A nanobody against a RelE/ParE family toxin

The target was a bacterial RelE/ParE family toxin from a type II toxin-antitoxin system: MTGKKKAGRSLDILWSDRAKDDLAAIGDYIAADNPRAAMQWVDKLISDIERAAAMPLAGRIVPEYADRRDIREVFRRTYRIVYRVRDEAIEVLTIFEGHRVFPEEAIDREK

The starting binder was a nanobody of 122 residues: QVQLQESGGGLVQAGGSLRLSCAAAGRTSGIVSMGWFRQAPGKEREFVGTMYLATDIIYYADSVKGRFIISRDNAKNTVYLQMNSLKPEDTAVYYCAALVWIKSAGEQEEYWGQGTQVTVSS

Here is the predicted structure of the unmutated complex.
């Protein structure tokens, strides 16, 4: 990232395997009742992630990992959408309801 | 900025199968999902099924679950709808639709193909 000029419009979006599984589990729960509602929910949640890619540092520093300024989150209703900021991408790490225990294994993978 | 082209429609007898294809061209890097809708004469367009490309999540309408299968090629620019156990009620124009993230507008937009006719005779 150059200090004088922004690199581009939005960072790329990468999905960890866990984040894909989390999204599928949330969507599958809704789809058991109403597949159209599940689609609408997933569309909105992806839109939140797309906006985060456009402004990666606007997301809140995750309080469970306050020393990690590269670990950020945005919210959709009661869900926390946690991502890591990298040079050319954000990496979606996990998506979970905010009153549940933070899934610690989502953060500490170095790859 | 995305162009969608359906193909594979036609006439088929009840109980038969048909495979539709949708090829995407243009600025395809922003495609969030690709899916299928259908419209019978005099009726509103109805959801058939959709695939999210980054995650491979798929949803189907209840009326087609177990009979229709969405898949894609490894190039990610073509989505298929395999239609099995077809019924006369499946007769419709089938449209491919894509949801595309438009970075400059900060919003998602829908793009539609022109449609392909599927006719299921009894």
């Amino acid at each position: 990232m150059t200090g004088k000029k922004k690199a581009g419009r939005s960072l790329d979006i990468l999905w960890s395997d866990r984040a894909k599984d989390d999204l599928a589990a949330i969507g599958d729960y809704i789809a058991a009742d109403n597949p159209r509602a599940a689609m609408q929910w997933v569309d909105k949640l992806i839109s939140d992630i797309e906006r985060a890619a456009a402004m990666p540092l606007a997301g809140r520093i995750v309080p469970e990992y306050a020393d990690r300024r590269d670990i950020r989150e945005v919210f959709r209703r009661t869900y926390r959408i946690v991502y890591r900021v990298r040079d050319e991408a954000i990496e979606v790490l996990t998506i979970f309801e905010g009153h549940r225990v933070f899934p610690e294994e989502a953060i500490d993978r170095e790859k | 900025q995305v162009q969608l082209q359906e193909s594979g429609g036609g006439l088929v007898q009840a109980g038969g199968s048909l495979r539709l294809s949708c090829a995407a061209a243009g600025r395809t890097s922003g495609i969030v999902s690709m899916g299928w809708f259908r419209q019978a004469p005099g009726k509103e367009r109805e959801f058939v099924g959709t695939m999210y490309l980054a995650t491979d999540i798929i949803y189907y309408a209840d009326s087609v679950k177990g009979r229709f299968i969405i898949s894609r090629d490894n190039a990610k620019n073509t989505v298929y709808l395999q239609m099995n156990s077809l019924k006369p009620e499946d007769t419709a124009v089938y449209y491919c639709a894509a949801l595309v993230w438009i970075k400059s507008a900060g919003e998602q937009e829908e793009y539609w193909g022109q449609g392909t006719q599927v006719t299921v005779s009894s």

The site was largely helical, running from Lys20 to Arg51 of the toxin, with Trp15 on a strand and Ser10 in a loop. Numbering is sequential along each chain, rather than by an antibody scheme.

From the nanobody's CDR2, Thr50 met the toxin's Met39, Tyr52 lay across Val42, Asp43 and Ile46, Thr55 touched Trp15, Ile57 covered Leu23 and Ala24, and Tyr59 stretched from Gly27 to Val42. From CDR3, Leu99, Trp101, Lys103 and Gln108 reached the toxin's Asp43, Glu50, Ser10 and Ser47, respectively. Val32 of CDR1 touched Ile46, and framework Phe47 rested against Arg36 and Met39.

All structures and binding changes here were computed, not measured. Each round was compared with the current lead, the best design up to then, beginning with the starting nanobody.

Round 1. T50N was predicted to bind far worse. The binder's Thr50 had rested against the toxin's Met39, and the variant could not be placed reliably. Asparagine lacks threonine's methyl group and brings a polar amide, probably a poor neighbour for a greasy methionine.

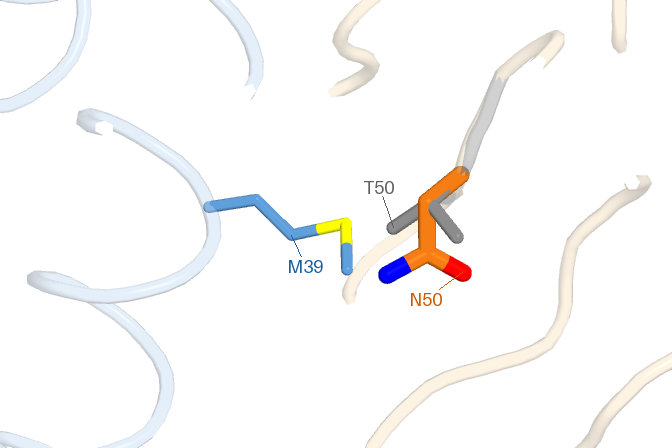
T50N beside target Met39, with the variant overlaid on the earlier pose, the old side chain gray, the new one orange and target residues blue. Throughout, dashed lines are the polar contacts of just the one model drawn; the text goes by what most predictions agree on, which may be fewer bonds.

Round 2. For Y52L, the predicted effect was strongly negative. Tyr52 had hydrogen-bonded to the toxin's Asp43 and the backbone of Met39 while leaning on Val42 and Ile46. With leucine, no dependable complex emerged, suggesting that hydrophobic character alone was insufficient here.

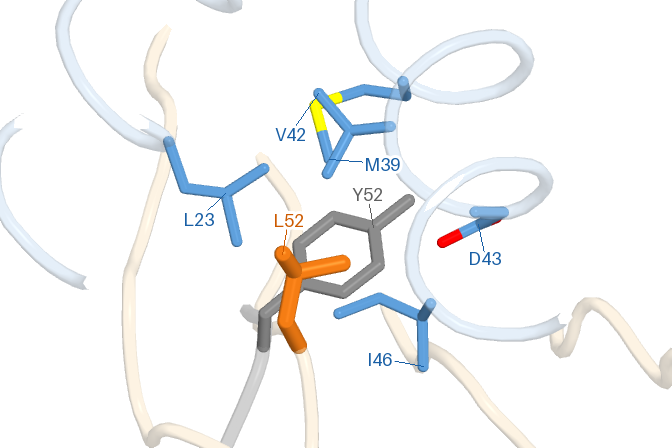
Y52L with target Leu23, Met39, Val42, Asp43 and Ile46.

Round 3. Y52Q was predicted to weaken binding greatly, and its pose was uncertain. Glutamine can form hydrogen bonds, but its flexible chain probably could not replace a flat ring against the toxin's Val42 and Ile46.

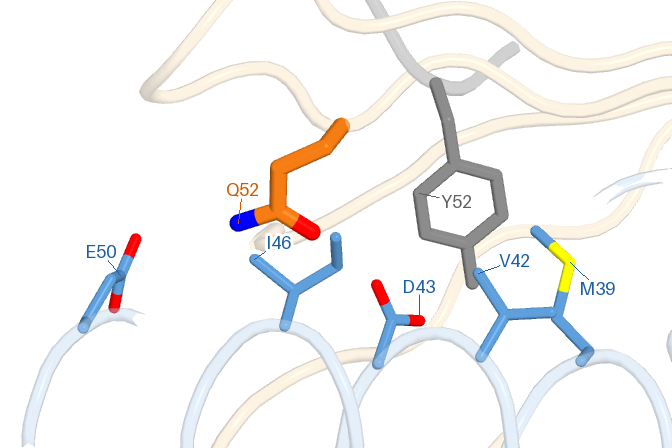
Y52Q with target Met39, Val42, Asp43, Ile46 and Glu50.

Round 4. With Y52N, predicted binding was much weaker, again without a trustworthy pose. Asparagine is shorter still, and presumably offered neither tyrosine's broad surface nor its reach toward the toxin's Met39 backbone.

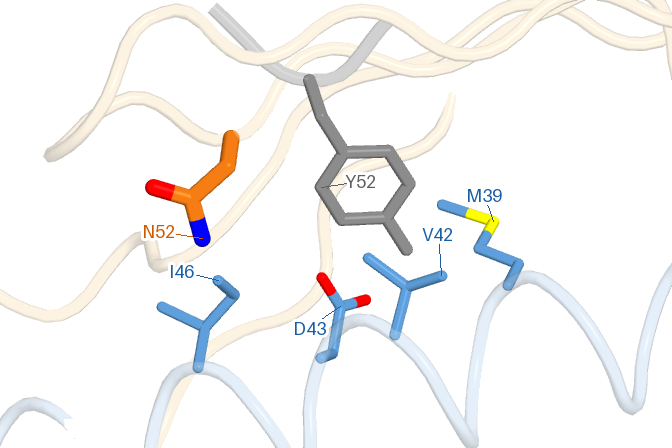
Y52N with target Met39, Val42, Asp43 and Ile46.

Round 5. Y52N+I57R was predicted to bind far worse, and no reliable arrangement was found. Arginine put a charge where the binder's Ile57 had covered the toxin's nonpolar Leu23 and Ala24. Since Y52N alone had already been so damaging, this revealed only that arginine did not rescue it.

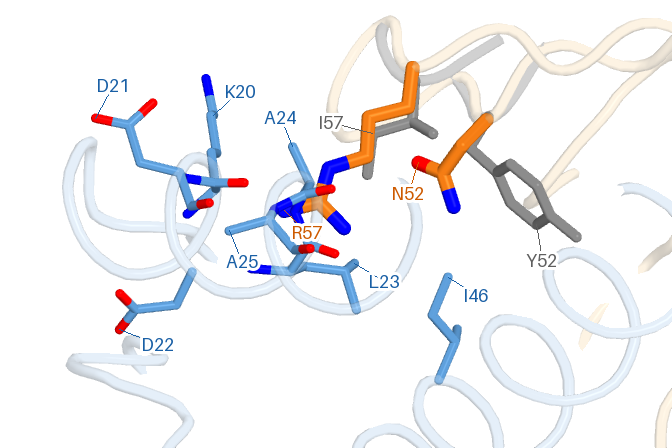
Y52N+I57R overlaid on the earlier pose, with target Lys20 through Ala25 and Ile46.

Round 6. V32T+Y52L had a large negative predicted effect. Threonine swapped a methyl for a hydroxyl where the binder's Val32 had touched the toxin's Ile46. The pose was unresolved, as with Y52L alone, so threonine's own contribution remained unknown.

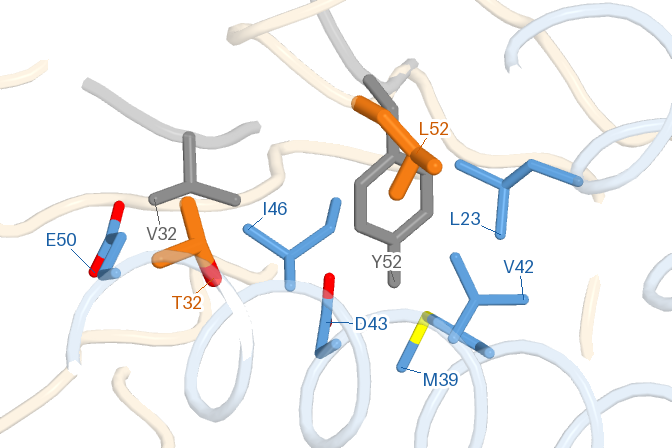
V32T+Y52L with target Leu23, Met39, Val42, Asp43, Ile46 and Glu50.

Round 7. Q108T was predicted to weaken binding sharply. In CDR3, Gln108 had lain against the toxin's Ser47 and hydrogen-bonded to Glu50 and the Asp43 backbone. Threonine merely grazed Ser47, apparently too short to keep those bonds or supply useful packing in their place.

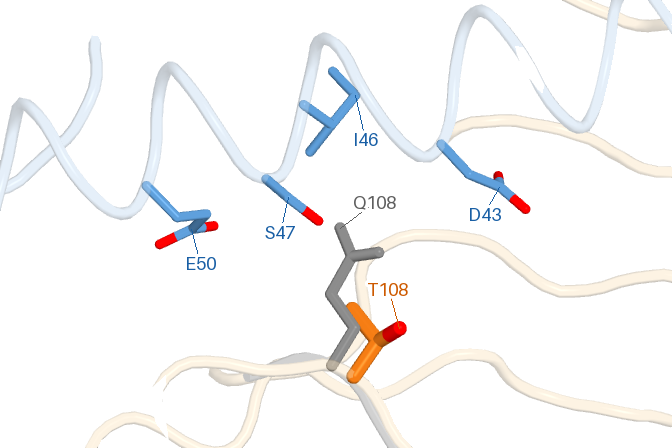
Q108T with target Asp43, Ile46, Ser47 and Glu50.

Round 8. Predicted binding was far weaker for T55V+Y59N. Val55 kept the toxin's Trp15 and added Lys20. Asn59 stayed against Gly27 and hydrogen-bonded to Asp28 and the Ala24 backbone, but gave up tyrosine's contacts with Ala31, Ala38, Met39 and Val42.

The pose shifted as well. The binder's Phe47 left Arg36 and Met39, its Phe37 reached Arg36, its Val32 moved from Ile46 to Asp43, and its Ser33 hydrogen-bonded to Asp43. Losing the ring's broad coverage was a plausible cause, although neither replacement was tested alone.

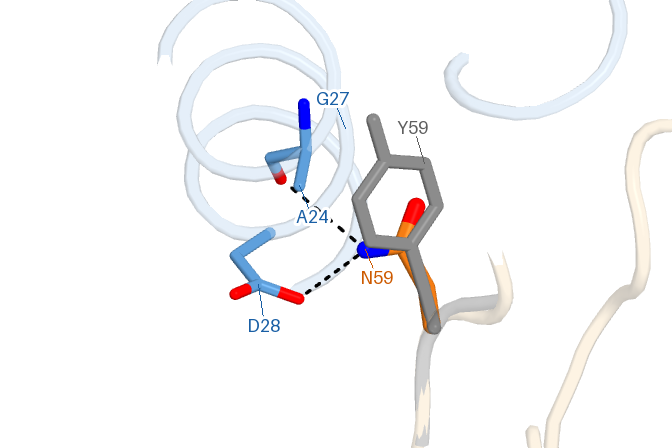
Y59N with target Ala24, Gly27 and Asp28, the old binder overlaid on the new pose.

Round 9. Y59W left predicted binding about the same, and the current lead was retained. Tryptophan still covered the toxin's Gly27, Ala31, Ala38 and Val42, losing Met39 but gaining a hydrogen bond to Asp28. The small glycine and alanines seemed to leave room for either aromatic ring.

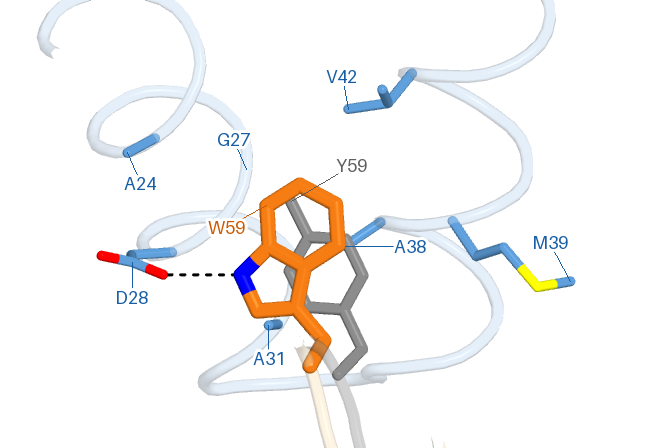
Y59W with target Ala24, Gly27, Asp28, Ala31, Ala38, Met39 and Val42.

Round 10. Y52M+Q108W was predicted to bind much worse, with no credible pose. The pair removed the binder's original hydrogen bonds to the toxin's Met39, Asp43 and Glu50. Methionine lacks tyrosine's ring and hydroxyl, and tryptophan is far bulkier than glutamine, so either could have been responsible.

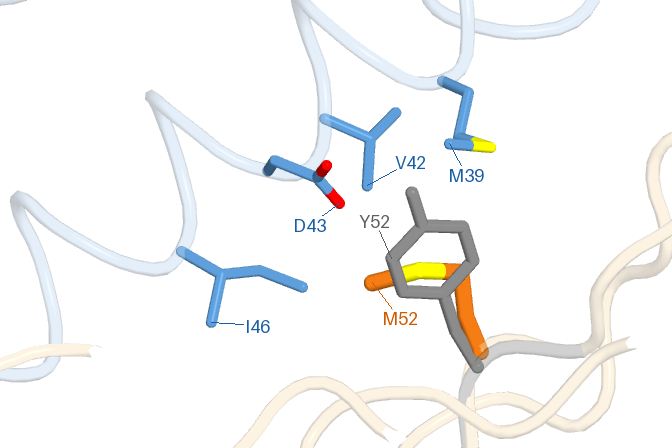
Y52M overlaid on the earlier pose, with target Met39, Val42, Asp43 and Ile46.

Round 11. The predicted effect of I57F was strongly negative. Isoleucine had touched the toxin's Leu23 and Ala24, whereas phenylalanine kept Ala24 but traded Leu23 for Asp28. The ring probably fitted the hydrophobic patch poorly, ending up beside a carboxylate instead.

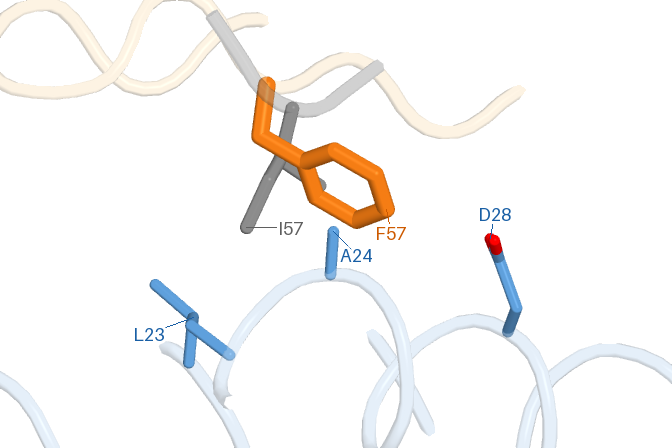
I57F with target Leu23, Ala24 and Asp28.

Round 12. Q108Y was predicted to weaken binding greatly, and the complex could not be modelled with confidence. Tyrosine can hydrogen-bond, but its rigid ring may have been too large for the space glutamine occupied beside the toxin's Asp43, Ser47 and Glu50.

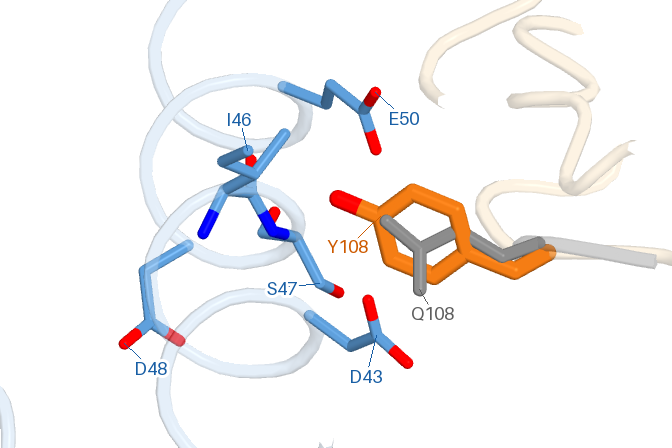
Q108Y overlaid on the earlier pose, with target Asp43, Ile46, Ser47, Asp48 and Glu50.

Round 13. With T50F+Y52S, predicted binding was far weaker and the pose indeterminate. The pair added a ring beside the toxin's Met39 while removing the one over Val42 and Ile46. Crowding at the binder's position 50, a gap at 52, or both could have explained the loss.

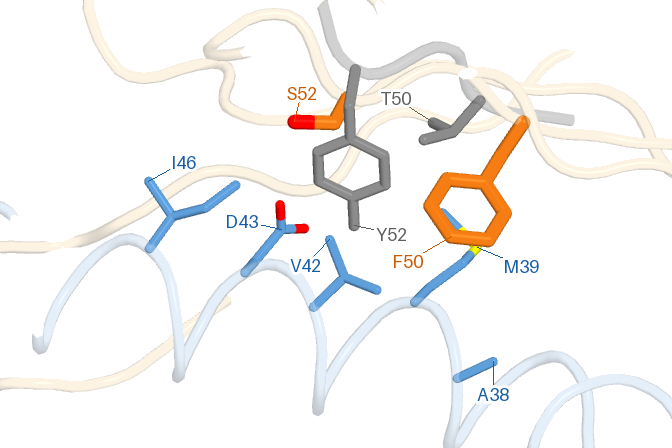
T50F+Y52S with target Ala38, Met39, Val42, Asp43 and Ile46.

Round 14. T55V+L99K was predicted to bind better, and became the current lead. Where Thr55 had touched only the toxin's Trp15, valine also reached Lys20 and Leu23. In CDR3, Leu99 had simply rested against Asp43, and lysine formed a salt bridge with it.

Elsewhere, the binder's Lys103 gained a salt bridge to Asp12, while its Gln108 lost Ser47 and the bond to the Asp43 backbone. Both replacements made chemical sense, one matching a nonpolar patch and the other a negative charge, but the credit could not be divided.

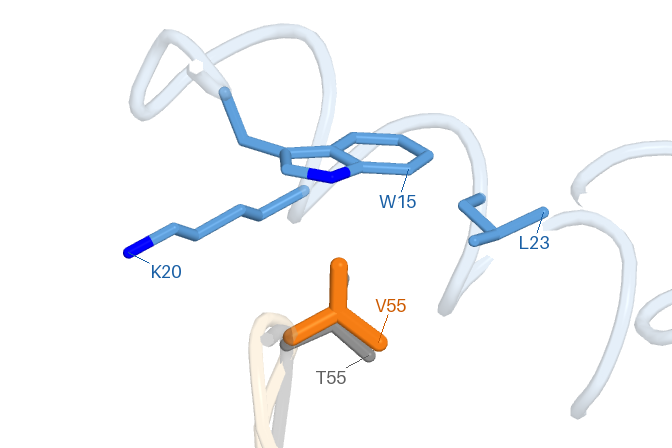
T55V with target Trp15, Lys20 and Leu23.

Round 15. Y52L+V55F was predicted to bind far worse than the new lead. Leu52 still touched the toxin's Val42 and Ile46, but lost Met39 and Asp43, hydrogen bonds included. Phe55 reached the same residues as valine, while the binder's Ile57 lost Leu23. Given round 2, Y52L could have sufficed, leaving phenylalanine's effect unclear. The lead kept Tyr52 and Val55.

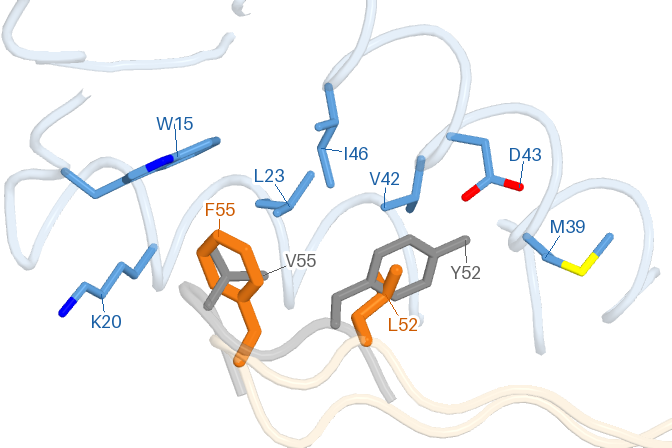
Y52L+V55F with target Trp15, Lys20, Leu23, Met39, Val42, Asp43 and Ile46.

Round 16. Q108L was predicted to strengthen binding, and was carried forward. In the current lead, Gln108 had engaged only the toxin's Glu50, and leucine gave up that hydrogen bond to rest against Asp43. The binder's Trp101 gained Ser47 and Arg51, and its Gly106 backbone hydrogen-bonded to Arg51. Its Asp62 lost contact with Pro35, and its Lys103 lost the salt bridge to Asp12.

Leucine's own contact hardly explained the gain, which may have come from CDR3 settling differently against the helix. Unlike the earlier replacements at 108, it was tested with Val55 and Lys99 present, and might depend on them.

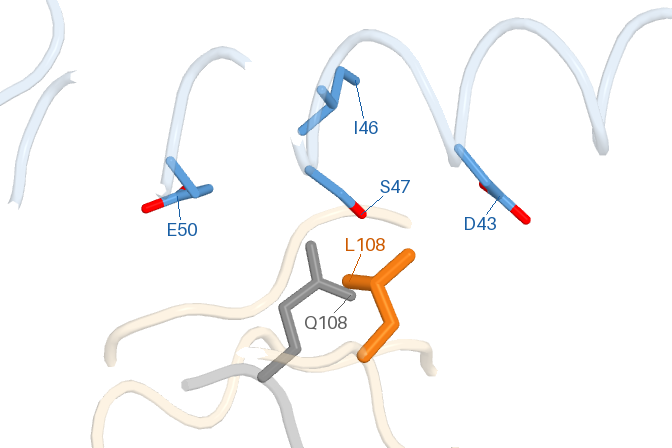
Q108L with target Asp43, Ile46, Ser47 and Glu50.

The best design overall carried T55V+L99K+Q108L. It had a confidently modelled interface and was predicted to bind far better than the starting nanobody.

Its sequence was: QVQLQESGGGLVQAGGSLRLSCAAAGRTSGIVSMGWFRQAPGKEREFVGTMYLAVDIIYYADSVKGRFIISRDNAKNTVYLQMNSLKPEDTAVYYCAAKVWIKSAGELEEYWGQGTQVTVSS

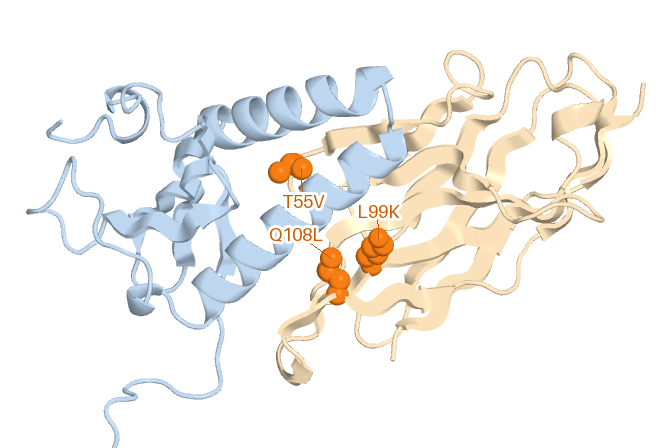
The whole final complex, with the target pale blue, the binder pale orange and the side chains that differ from the start as orange spheres.

So what did this toxin want from a binder? Above all, the predictions favored keeping the CDR2 core. Tyr52 combined a ring against the toxin's Val42 and Ile46 with hydrogen bonds to Asp43 and the Met39 backbone, and every variant lacking it was predicted to bind far worse. Binder position 59 accepted either tyrosine or tryptophan over the toxin's small helical residues, while Thr50 suited Met39 and Ile57 suited Leu23 and Ala24.

Around that core, the predictions favored, as a pair, a compact hydrophobic valine at binder position 55 beside Trp15 and Leu23 and a positive lysine at 99 facing Asp43. In that setting they preferred leucine to glutamine at 108, with the binder's Trp101 lying along Ser47, Glu50 and Arg51.

They argued against asparagine at 50, phenylalanine at 57, threonine or tyrosine at 108 and, less certainly, a small polar residue at 59. Throughout, the modelled interface appeared to reward a side chain's shape and reach as much as its ability to form hydrogen bonds.